The binder covered a β-sheet face of 30S ribosomal protein S6 from the Parcubacteria group, along with one edge of that sheet and part of a neighboring helix. Aromatic side chains lay across this surface, with charged residues around them. All structures here were modeled, and every effect on binding is a prediction drawn from them, not a measurement.

Target sequence: MDFRRQCKILGENMVMITIVPNASSGHPDLAQNLKKKILEETGFAENQVKRYFSAVFPDGPLEGHCYVELQIEYDLSEEELLRRLKERRYEEIKL

Starting 64-residue minibinder: QPFREGDRPANFRHFDGDDNIVFEAEVALLPRGARIRFLRAREPEESLRELERQIRLYRRLARQ

Predicted starting complex, target first:
């Protein structure tokens, strides 16, 4: 399964980490699995996840797509955080 | 391709750090905006603002 991996610094030691699939892969029960996948890839602990979000699209032009966003409290410098995430293929998004 | 009448809406969920659901909503994405129906929401006004942020972010991410 192929995913687009992105992150964004939110301020106050919080980072947003998202996975958006490049192809249809969504299922309503995947949020917990994708949360675990992100934590395994990034090295953050489960207790650093302060909230998370999911969306699943069963029909329509986005049928089968899913989206997961984690908001994580980190204890690294911003530079070290971004270096870690870049090494793991998470690209910083500019909004 | 626009969302069609009869299509099942997207399911959006927000979880806290203990995996409890803060809100769950059905969302029909339209060319400009969305039709939203909350199934449950701990704090309805905050949940709506947060859901609207998620929809805007997703639209931006999906275009890349």
């Amino acid at each position: 399964m192929d995913f687009r991996r992105q992150c964004k610094i939110l301020g106050e030691n919080m980072v947003m980490i998202t996975i958006v699939p490049n192809a249809s892969s969504g299922h309503p029960d995947l949020a917990q699995n994708l949360k675990k996948k992100i934590l395994e890839e990034t090295g953050f602990a489960e207790n650093q996840v302060k909230r998370y979000f999911s969306a699943v699209f069963p029909d329509g032009p986005l049928e089968g797509h899913c989206y997961v966003e984690l908001q994580i409290e980190y204890d690294l410098s911003e530079e070290e955080l971004l270096r870690r995430l870049k090494e793991r293929r998470y690209e910083e998004i500019k909004l | 391709q626009p969302f069609r009448e009869g299509d099942r809406p997207a399911n959006f969920r927000h979880f806290d750090g203990d995996d409890n659901i803060v809100f769950e909503a059905e969302v029909a994405l339209l060319p400009r905006g969305a039709r939203i129906r909350f199934l449950r929401a701990r704090e309805p006004e905050e949940s709506l603002r947060e859901l609207e942020r998620q929809i805007r972010l997703y639209r931006r991410l999906a275009r890349q």

The binder's first strand ran alongside the target's Lys50 to Val56, joined to it by backbone hydrogen bonds, while its helix lay over the sheet. Each round altered the best design so far and was compared with it. Substituted residues always belong to the binder, and the residues they touch belong to the target.

Round 1 made Y58M in the helix, where the tyrosine rested against Phe57, Leu62 and Tyr67. Per the model, this probably lowered affinity. Methionine still reached Phe57 and Tyr67 but lost Leu62, and the binder's loop around Arg8 gave up some contact with the target's Asp59. A thin, flexible chain may have filled this aromatic patch less well than a ring.

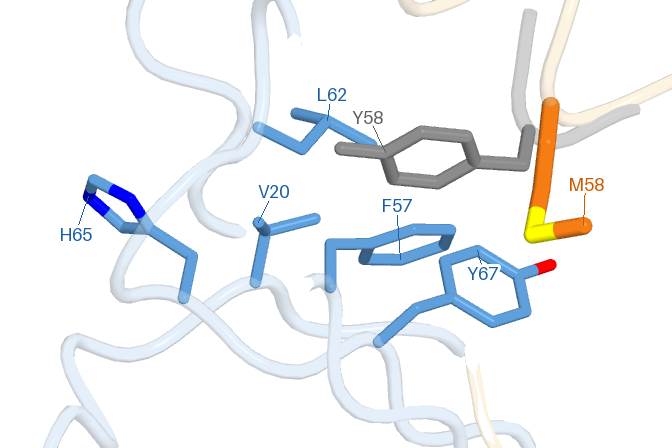
Y58M near the target's Phe57, Leu62 and Tyr67, with the old side chain gray, the new one orange and target residues blue. Throughout, dashed lines are the polar contacts of just the one model drawn; the text follows the consensus of the predictions, so the two can differ.

Round 2 tried L57H next door, replacing a leucine that leaned on Met16. The variant's predicted affinity was lower than that of the best design so far. Histidine kept Met16 and added Tyr67, but the binder's Glu50 came off the target's Phe53. The extra contact perhaps did not repay placing a polar ring against a greasy methionine.

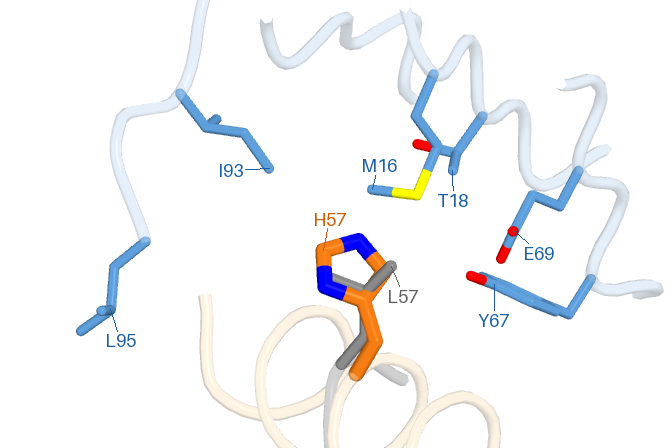
L57H with the target's Met16, Tyr67 and Glu69.

Round 3 combined R8Y/F12Q. Arg8, in a loop, lay against Pro58 and held Asp59 through a salt bridge and a backbone hydrogen bond; Phe12, on the strand, covered Ala55 and Phe57. Together the substitutions impaired modeled binding. Tyrosine only grazed Phe57 and Pro58, glutamine kept just Ala55, and the binder shifted, losing its backbone bond to the target's Val56. Either the missing charge or the missing ring could have been responsible.

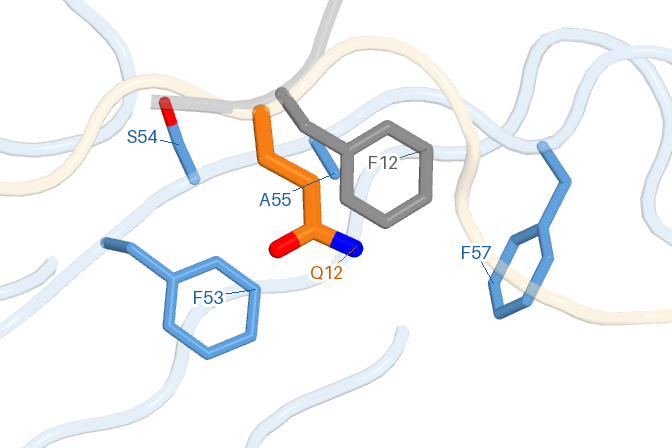
F12Q with the target's Phe53, Ala55 and Phe57.

Round 4 made H14D at a strand position that touched Phe53. According to the model, affinity probably rose, and this became the best design so far. Aspartate stayed against Phe53 and formed a salt bridge with Arg51. That pairing plausibly helped in this setting, even though the binder's Arg8 lost its own bridge to the target's Asp59.

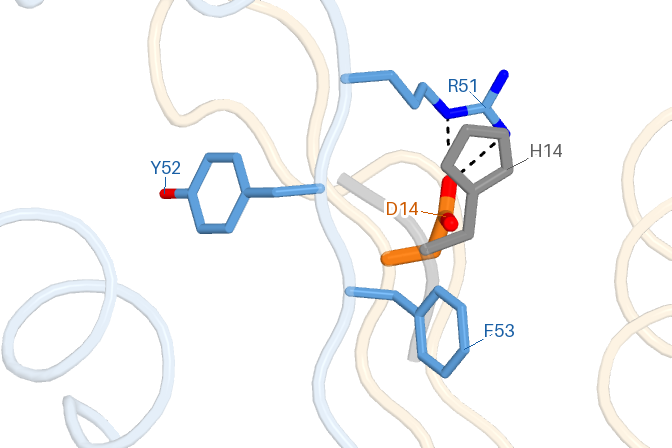
H14D with the target's Arg51, Tyr52 and Phe53.

Round 5 paired D14S, at that same aspartate, with L61I, near the end of the helix, where the leucine now touched Tyr67. Predicted affinity seemed about the same, and neither substitution was kept. Serine made a hydrogen bond to Arg51 in place of the salt bridge, while isoleucine added contacts with Met1 and Phe3. Both may have been harmless, or a gain may have offset a loss.

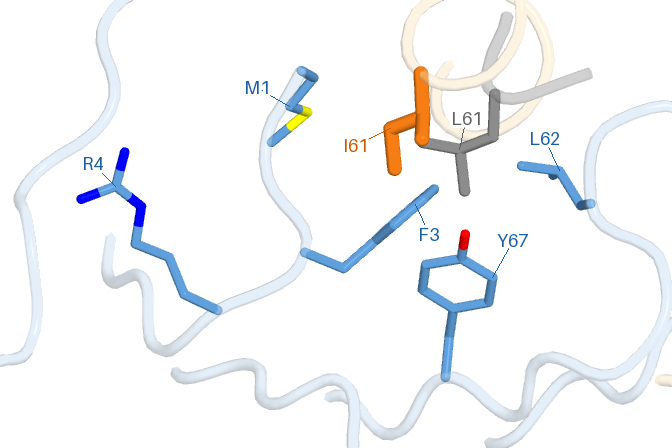
L61I with the target's Met1, Phe3 and Tyr67.

Round 6 introduced P2E/F12V. Pro2 sat in a loop with no lasting target contact, and Phe12 now lay on Phe53 and Ala55. The pair improved predicted binding and was carried forward alongside Asp14. Glu2 found no stable partner either, while Val12 touched Phe57. The binder's Arg8 regained its salt bridge, but Asn11 and Arg13 lost their backbone bonds to the target. Valine favors β-strands, which may have helped, but these mixed changes did not explain the gain, and neither substitution was tested alone.

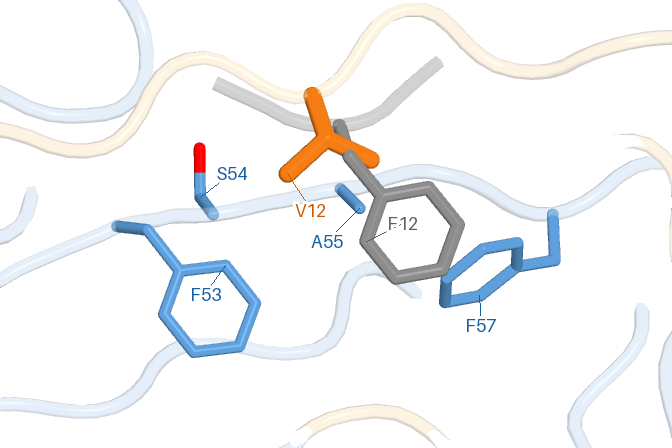
F12V with the target's Phe53, Ala55 and Phe57.

Round 7 restored the original histidine with D14H, replacing an aspartate that touched Phe53 and was bridged to Arg51. Per the model, this probably boosted affinity, and the variant became the best design so far, retaining Glu2 and Val12. Histidine lay against both Arg51 and Phe53 without a salt bridge, and the binder's Arg8 gained a hydrogen bond to the backbone of the target's Pro58. Since the opposite substitution had also been favored, the preference at position 14 apparently depended on the rest of the binder.

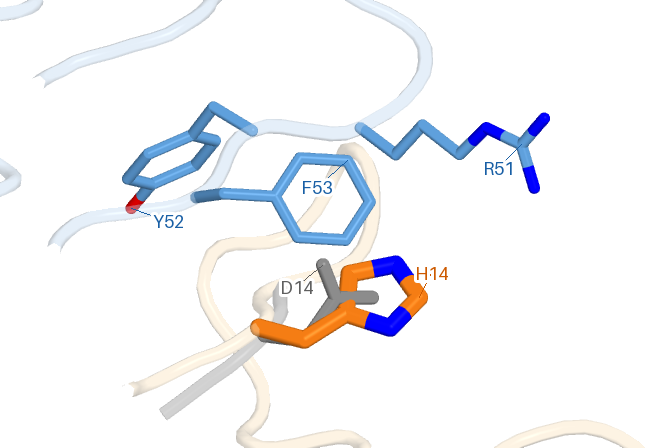
D14H with the target's Arg51, Tyr52 and Phe53.

Round 8 tried R8L/D19M in the loops at either end of the strand. Arg8 gripped Pro58 and Asp59; Asp19 formed a salt bridge with Lys35 and both touched and hydrogen-bonded to Tyr52. Predicted affinity was far lower. The model could not place the binder reliably, so there were no new contacts to read. Removing a charged anchor from each end was a likely cause, though their shares could not be separated.

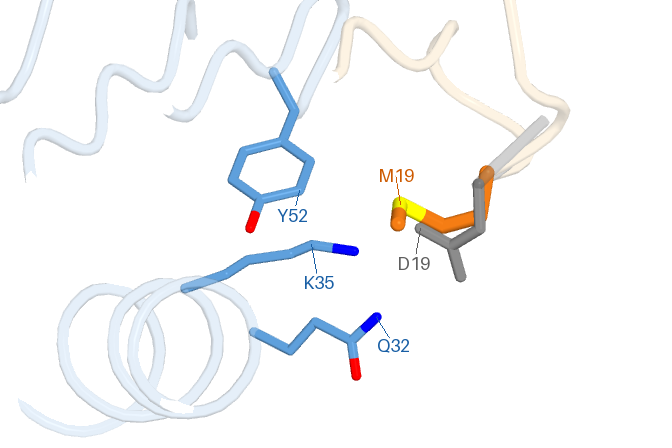
D19M with the target's Gln32, Lys35 and Tyr52.

Round 9 made D16E, lengthening a strand residue that only brushed Lys50, Arg51 and Tyr52. This severely impaired predicted binding, and no dependable arrangement of the complex emerged. Such faint contacts did not account for the loss. Aspartate often stabilizes turns, so it may have been shaping the binder's adjoining loop.

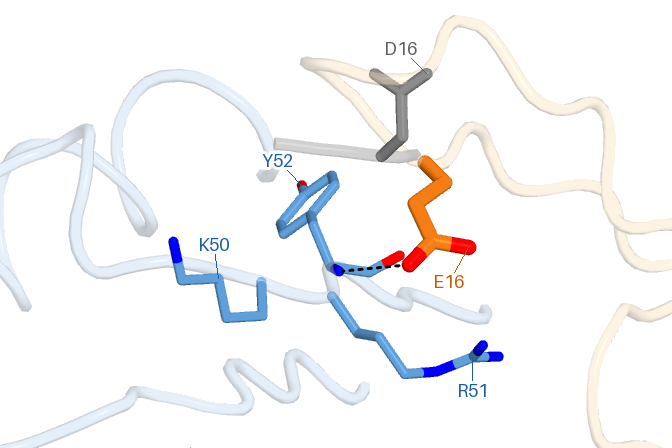
D16E with the target's Lys50, Arg51 and Tyr52.

Round 10 combined N11H/Q54D. Asn11 made a backbone hydrogen bond with Val56, while Gln54, in the helix, rested on Phe53 and hydrogen-bonded to Glu69. The model indicated a steep fall in affinity. His11 preserved the backbone bond, but Asp54 lost the glutamine's contacts and put a negative charge near Glu69. Repulsion there was the more obvious suspect, although the histidine could have contributed.

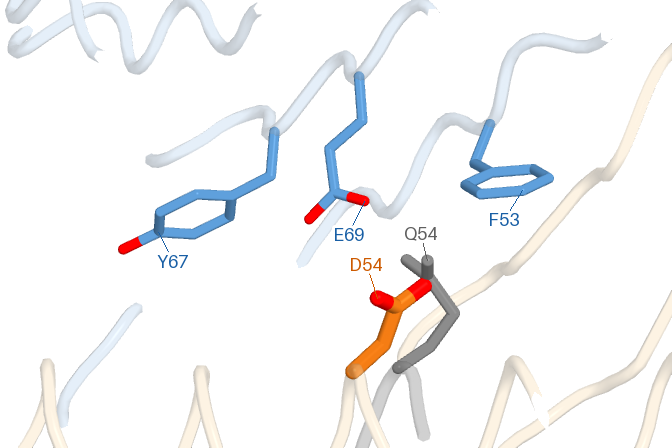
Q54D with the target's Phe53, Tyr67 and Glu69.

Round 11 made D19E, adding a methylene to the aspartate that held Lys35 and Tyr52. The variant's computed affinity was lower. Glutamate kept the salt bridge but lost Tyr52 and came near the like charge of the target's Glu46; the binder's Phe15 also left the target's Ala31. Charge alone was evidently not enough, and the shorter side chain seemed better placed to serve both partners.

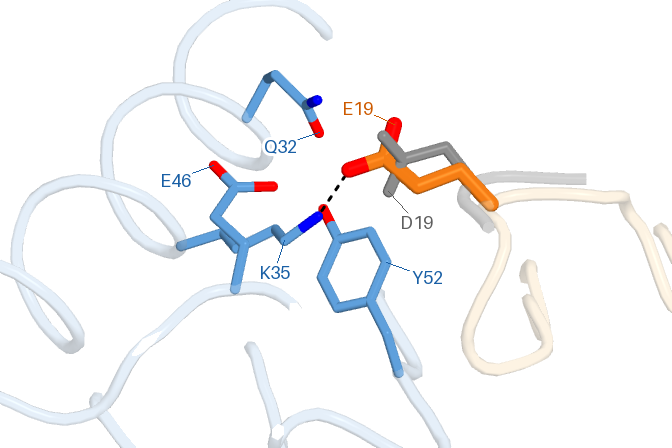
D19E with the target's Lys35, Glu46 and Tyr52.

Round 12 tried R13E/D16H on the strand. Arg13 paired through its backbone with Ser54, and Asp16 lightly touched Lys50 through Tyr52. The combination greatly weakened predicted binding, leaving the binder's position uncertain. Losing Asp16 again may have sufficed, but the charge reversal at position 13 could not be excluded.

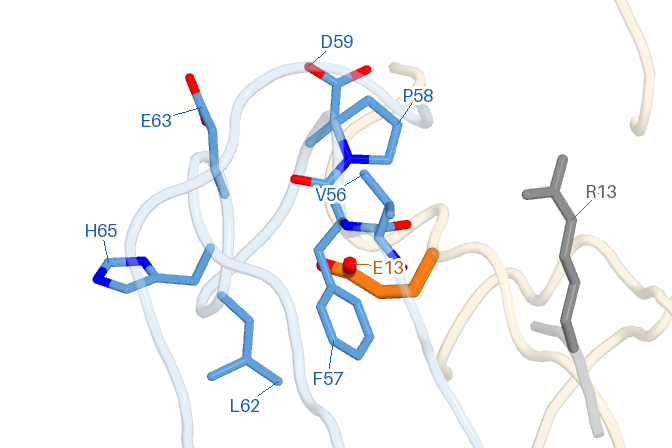
R13E, laid onto the earlier design's pose, with the target's Val56, Phe57, Asp59 and Glu63.

Round 13 made Y58V, at a tyrosine that now lay across Ala55, Phe57 and Tyr67. Per the model, affinity probably dropped sharply. Valine retained Phe57 and Tyr67 but not Ala55, and the binder's Gln54 lost its hydrogen bond to the target's Glu69. As with methionine, the patch was likely underfilled, and valine is also a poor helix former.

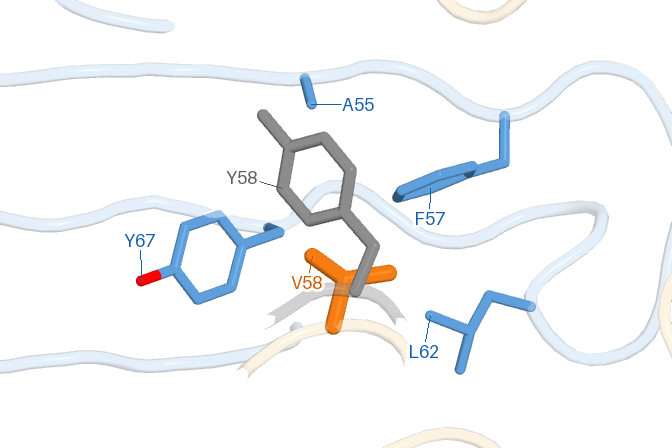
Y58V with the target's Ala55, Phe57 and Tyr67.

Round 14 paired N11H/V12F, changing the asparagine backbone-bonded to Val56 and a valine that now only skimmed Ser54 and Ala55. Predicted affinity was lower than that of the best design so far. His11 kept the backbone bond and Phe12 covered Ala55 and Phe57, but the binder's Tyr58 lost Ala55, and its His14 and Glu50 lost Arg51. The restored ring may have crowded the helix, though its effect could not be separated from the histidine's.

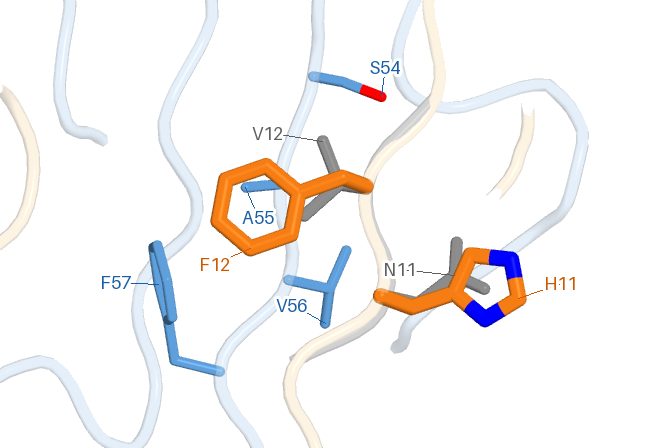
N11H/V12F with the target's Ser54, Ala55, Val56 and Phe57.

Round 15 made A10L, enlarging a strand residue that sat against Phe57. This did not appreciably move predicted binding, and the alanine stayed. Leucine touched the same ring and found no further partner, suggesting that there was room for bulk here but little use for it.

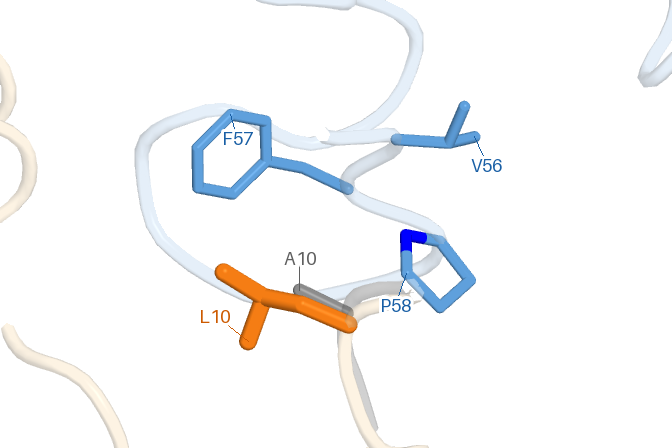
A10L with the target's Val56, Phe57 and Pro58.

Round 16 tried D19W, again at the aspartate holding Lys35 and Tyr52. By the model's account, affinity fell heavily, and no trustworthy complex was found. Tryptophan cannot form the salt bridge, and it was probably too large for a site where even glutamate had fitted less well.

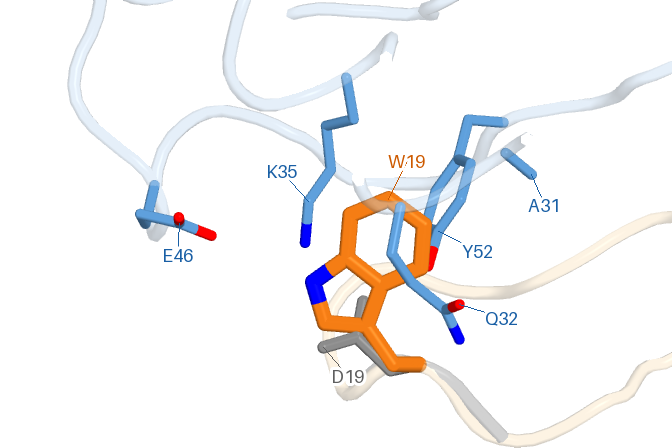
D19W, laid onto the earlier design's pose, with the target's Ala31, Lys35 and Tyr52.

Round 17 made R8P, replacing the arginine that hydrogen-bonded to Pro58 and Asp59 and formed a salt bridge with the latter. The variant's predicted affinity was much lower. Proline still touched both residues but made none of the polar bonds. It has neither a charge nor a backbone NH, and it restricts the loop's shape, so any of these could have mattered.

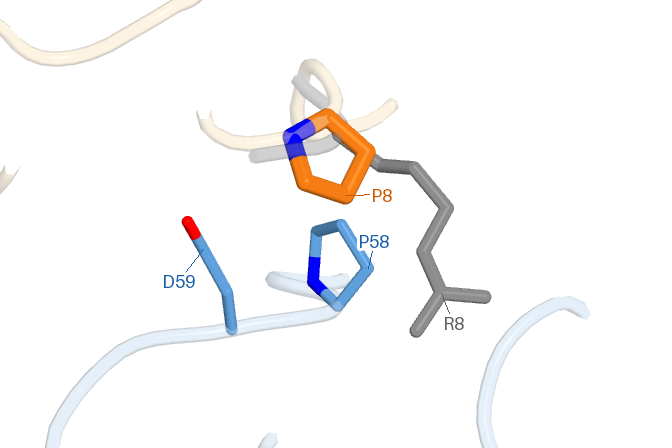
R8P with the target's Pro58 and Asp59.

Round 18 combined D19T/E46D, changing the partner of Lys35 and Tyr52 together with a helix glutamate that had no regular target contact. The pair greatly impaired modeled binding. Neither new residue engaged the target steadily. The binder's Asp18 took over the bridge to Lys35, but in doing so approached the target's Glu46. Losing Asp19 was the likelier cause, in keeping with the other variants there, although E46D was not tested separately.

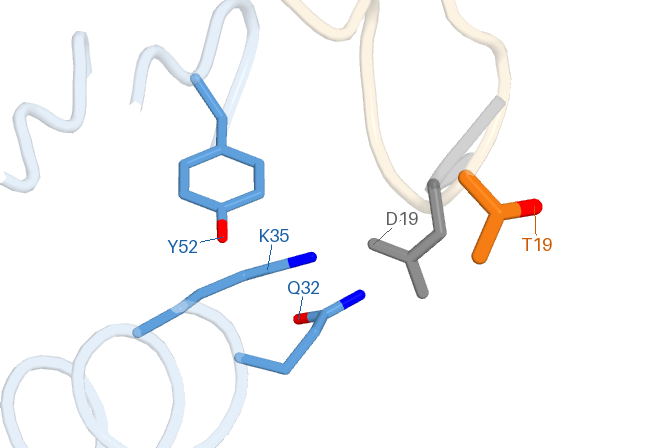
D19T with the target's Gln32, Lys35 and Tyr52.

Round 19 tried F15L/E50W. Phe15, on the strand, lay against Ala31 and Tyr52 and was backbone-bonded to the latter; Glu50, in the helix, touched Phe53 and formed a salt bridge with Arg51. Per the model, affinity probably fell a long way. Leucine kept Tyr52 but no longer reached Ala31, tryptophan kept Phe53 without the bridge, and the binder's Asp19 came away from Tyr52. Both substitutions removed a contact, so neither could take the blame alone.

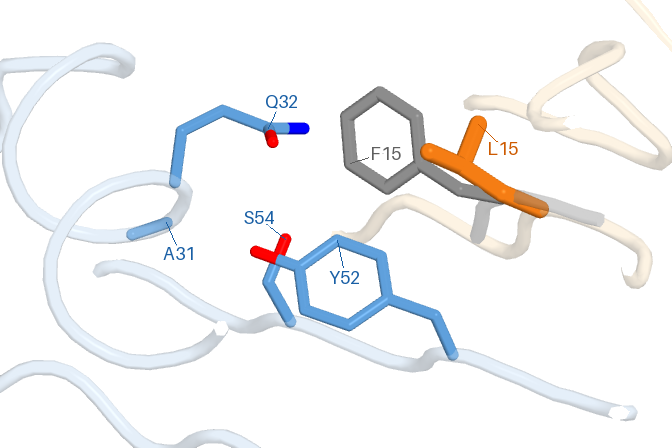
F15L with the target's Ala31, Gln32 and Tyr52.

The best design overall was the one from round 7. With position 14 back to histidine, it differed from the start only by P2E/F12V, yet its predicted binding was far better, and its interface was modeled with confidence.

Final sequence: QEFREGDRPANVRHFDGDDNIVFEAEVALLPRGARIRFLRAREPEESLRELERQIRLYRRLARQ

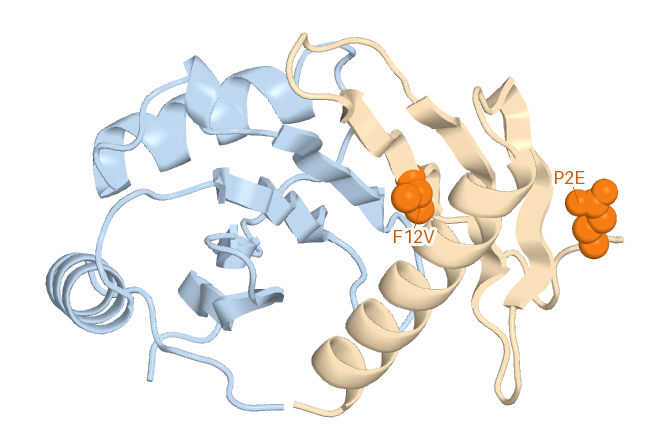
The whole final complex, with the target pale blue, the binder pale orange and the side chains that differ from the start as orange spheres.

For this target, the predictions favored a binder strand that paired with the exposed sheet edge from Lys50 to Val56, with a charged anchor at each end. At one end, the binder's Arg8 met the target's Pro58 and Asp59. At the other, its short, acidic Asp19 held both Lys35 and Tyr52, and every variant that replaced it was predicted to bind less well. Along the strand, the best design used a phenylalanine at position 15 to reach the target's Ala31 and Tyr52, and it needed Asp16 despite that residue's faint contacts. Position 10 accepted alanine or leucine, the choice at 14 depended on context, and valine at 12 was favored only as part of a pair.

On the binder's helix, the predictions favored a large aromatic at 58 over the target's Phe57 and Tyr67, and leucine over histidine at 57. With less certainty, they supported an acid at 50 facing the target's Arg51 and a neutral hydrogen-bond donor at 54 facing its Glu69. They argued against shrinking Tyr58, putting proline at 8, lengthening Asp16 or Asp19, and bringing acidic side chains close to the target's Glu46 or Glu69.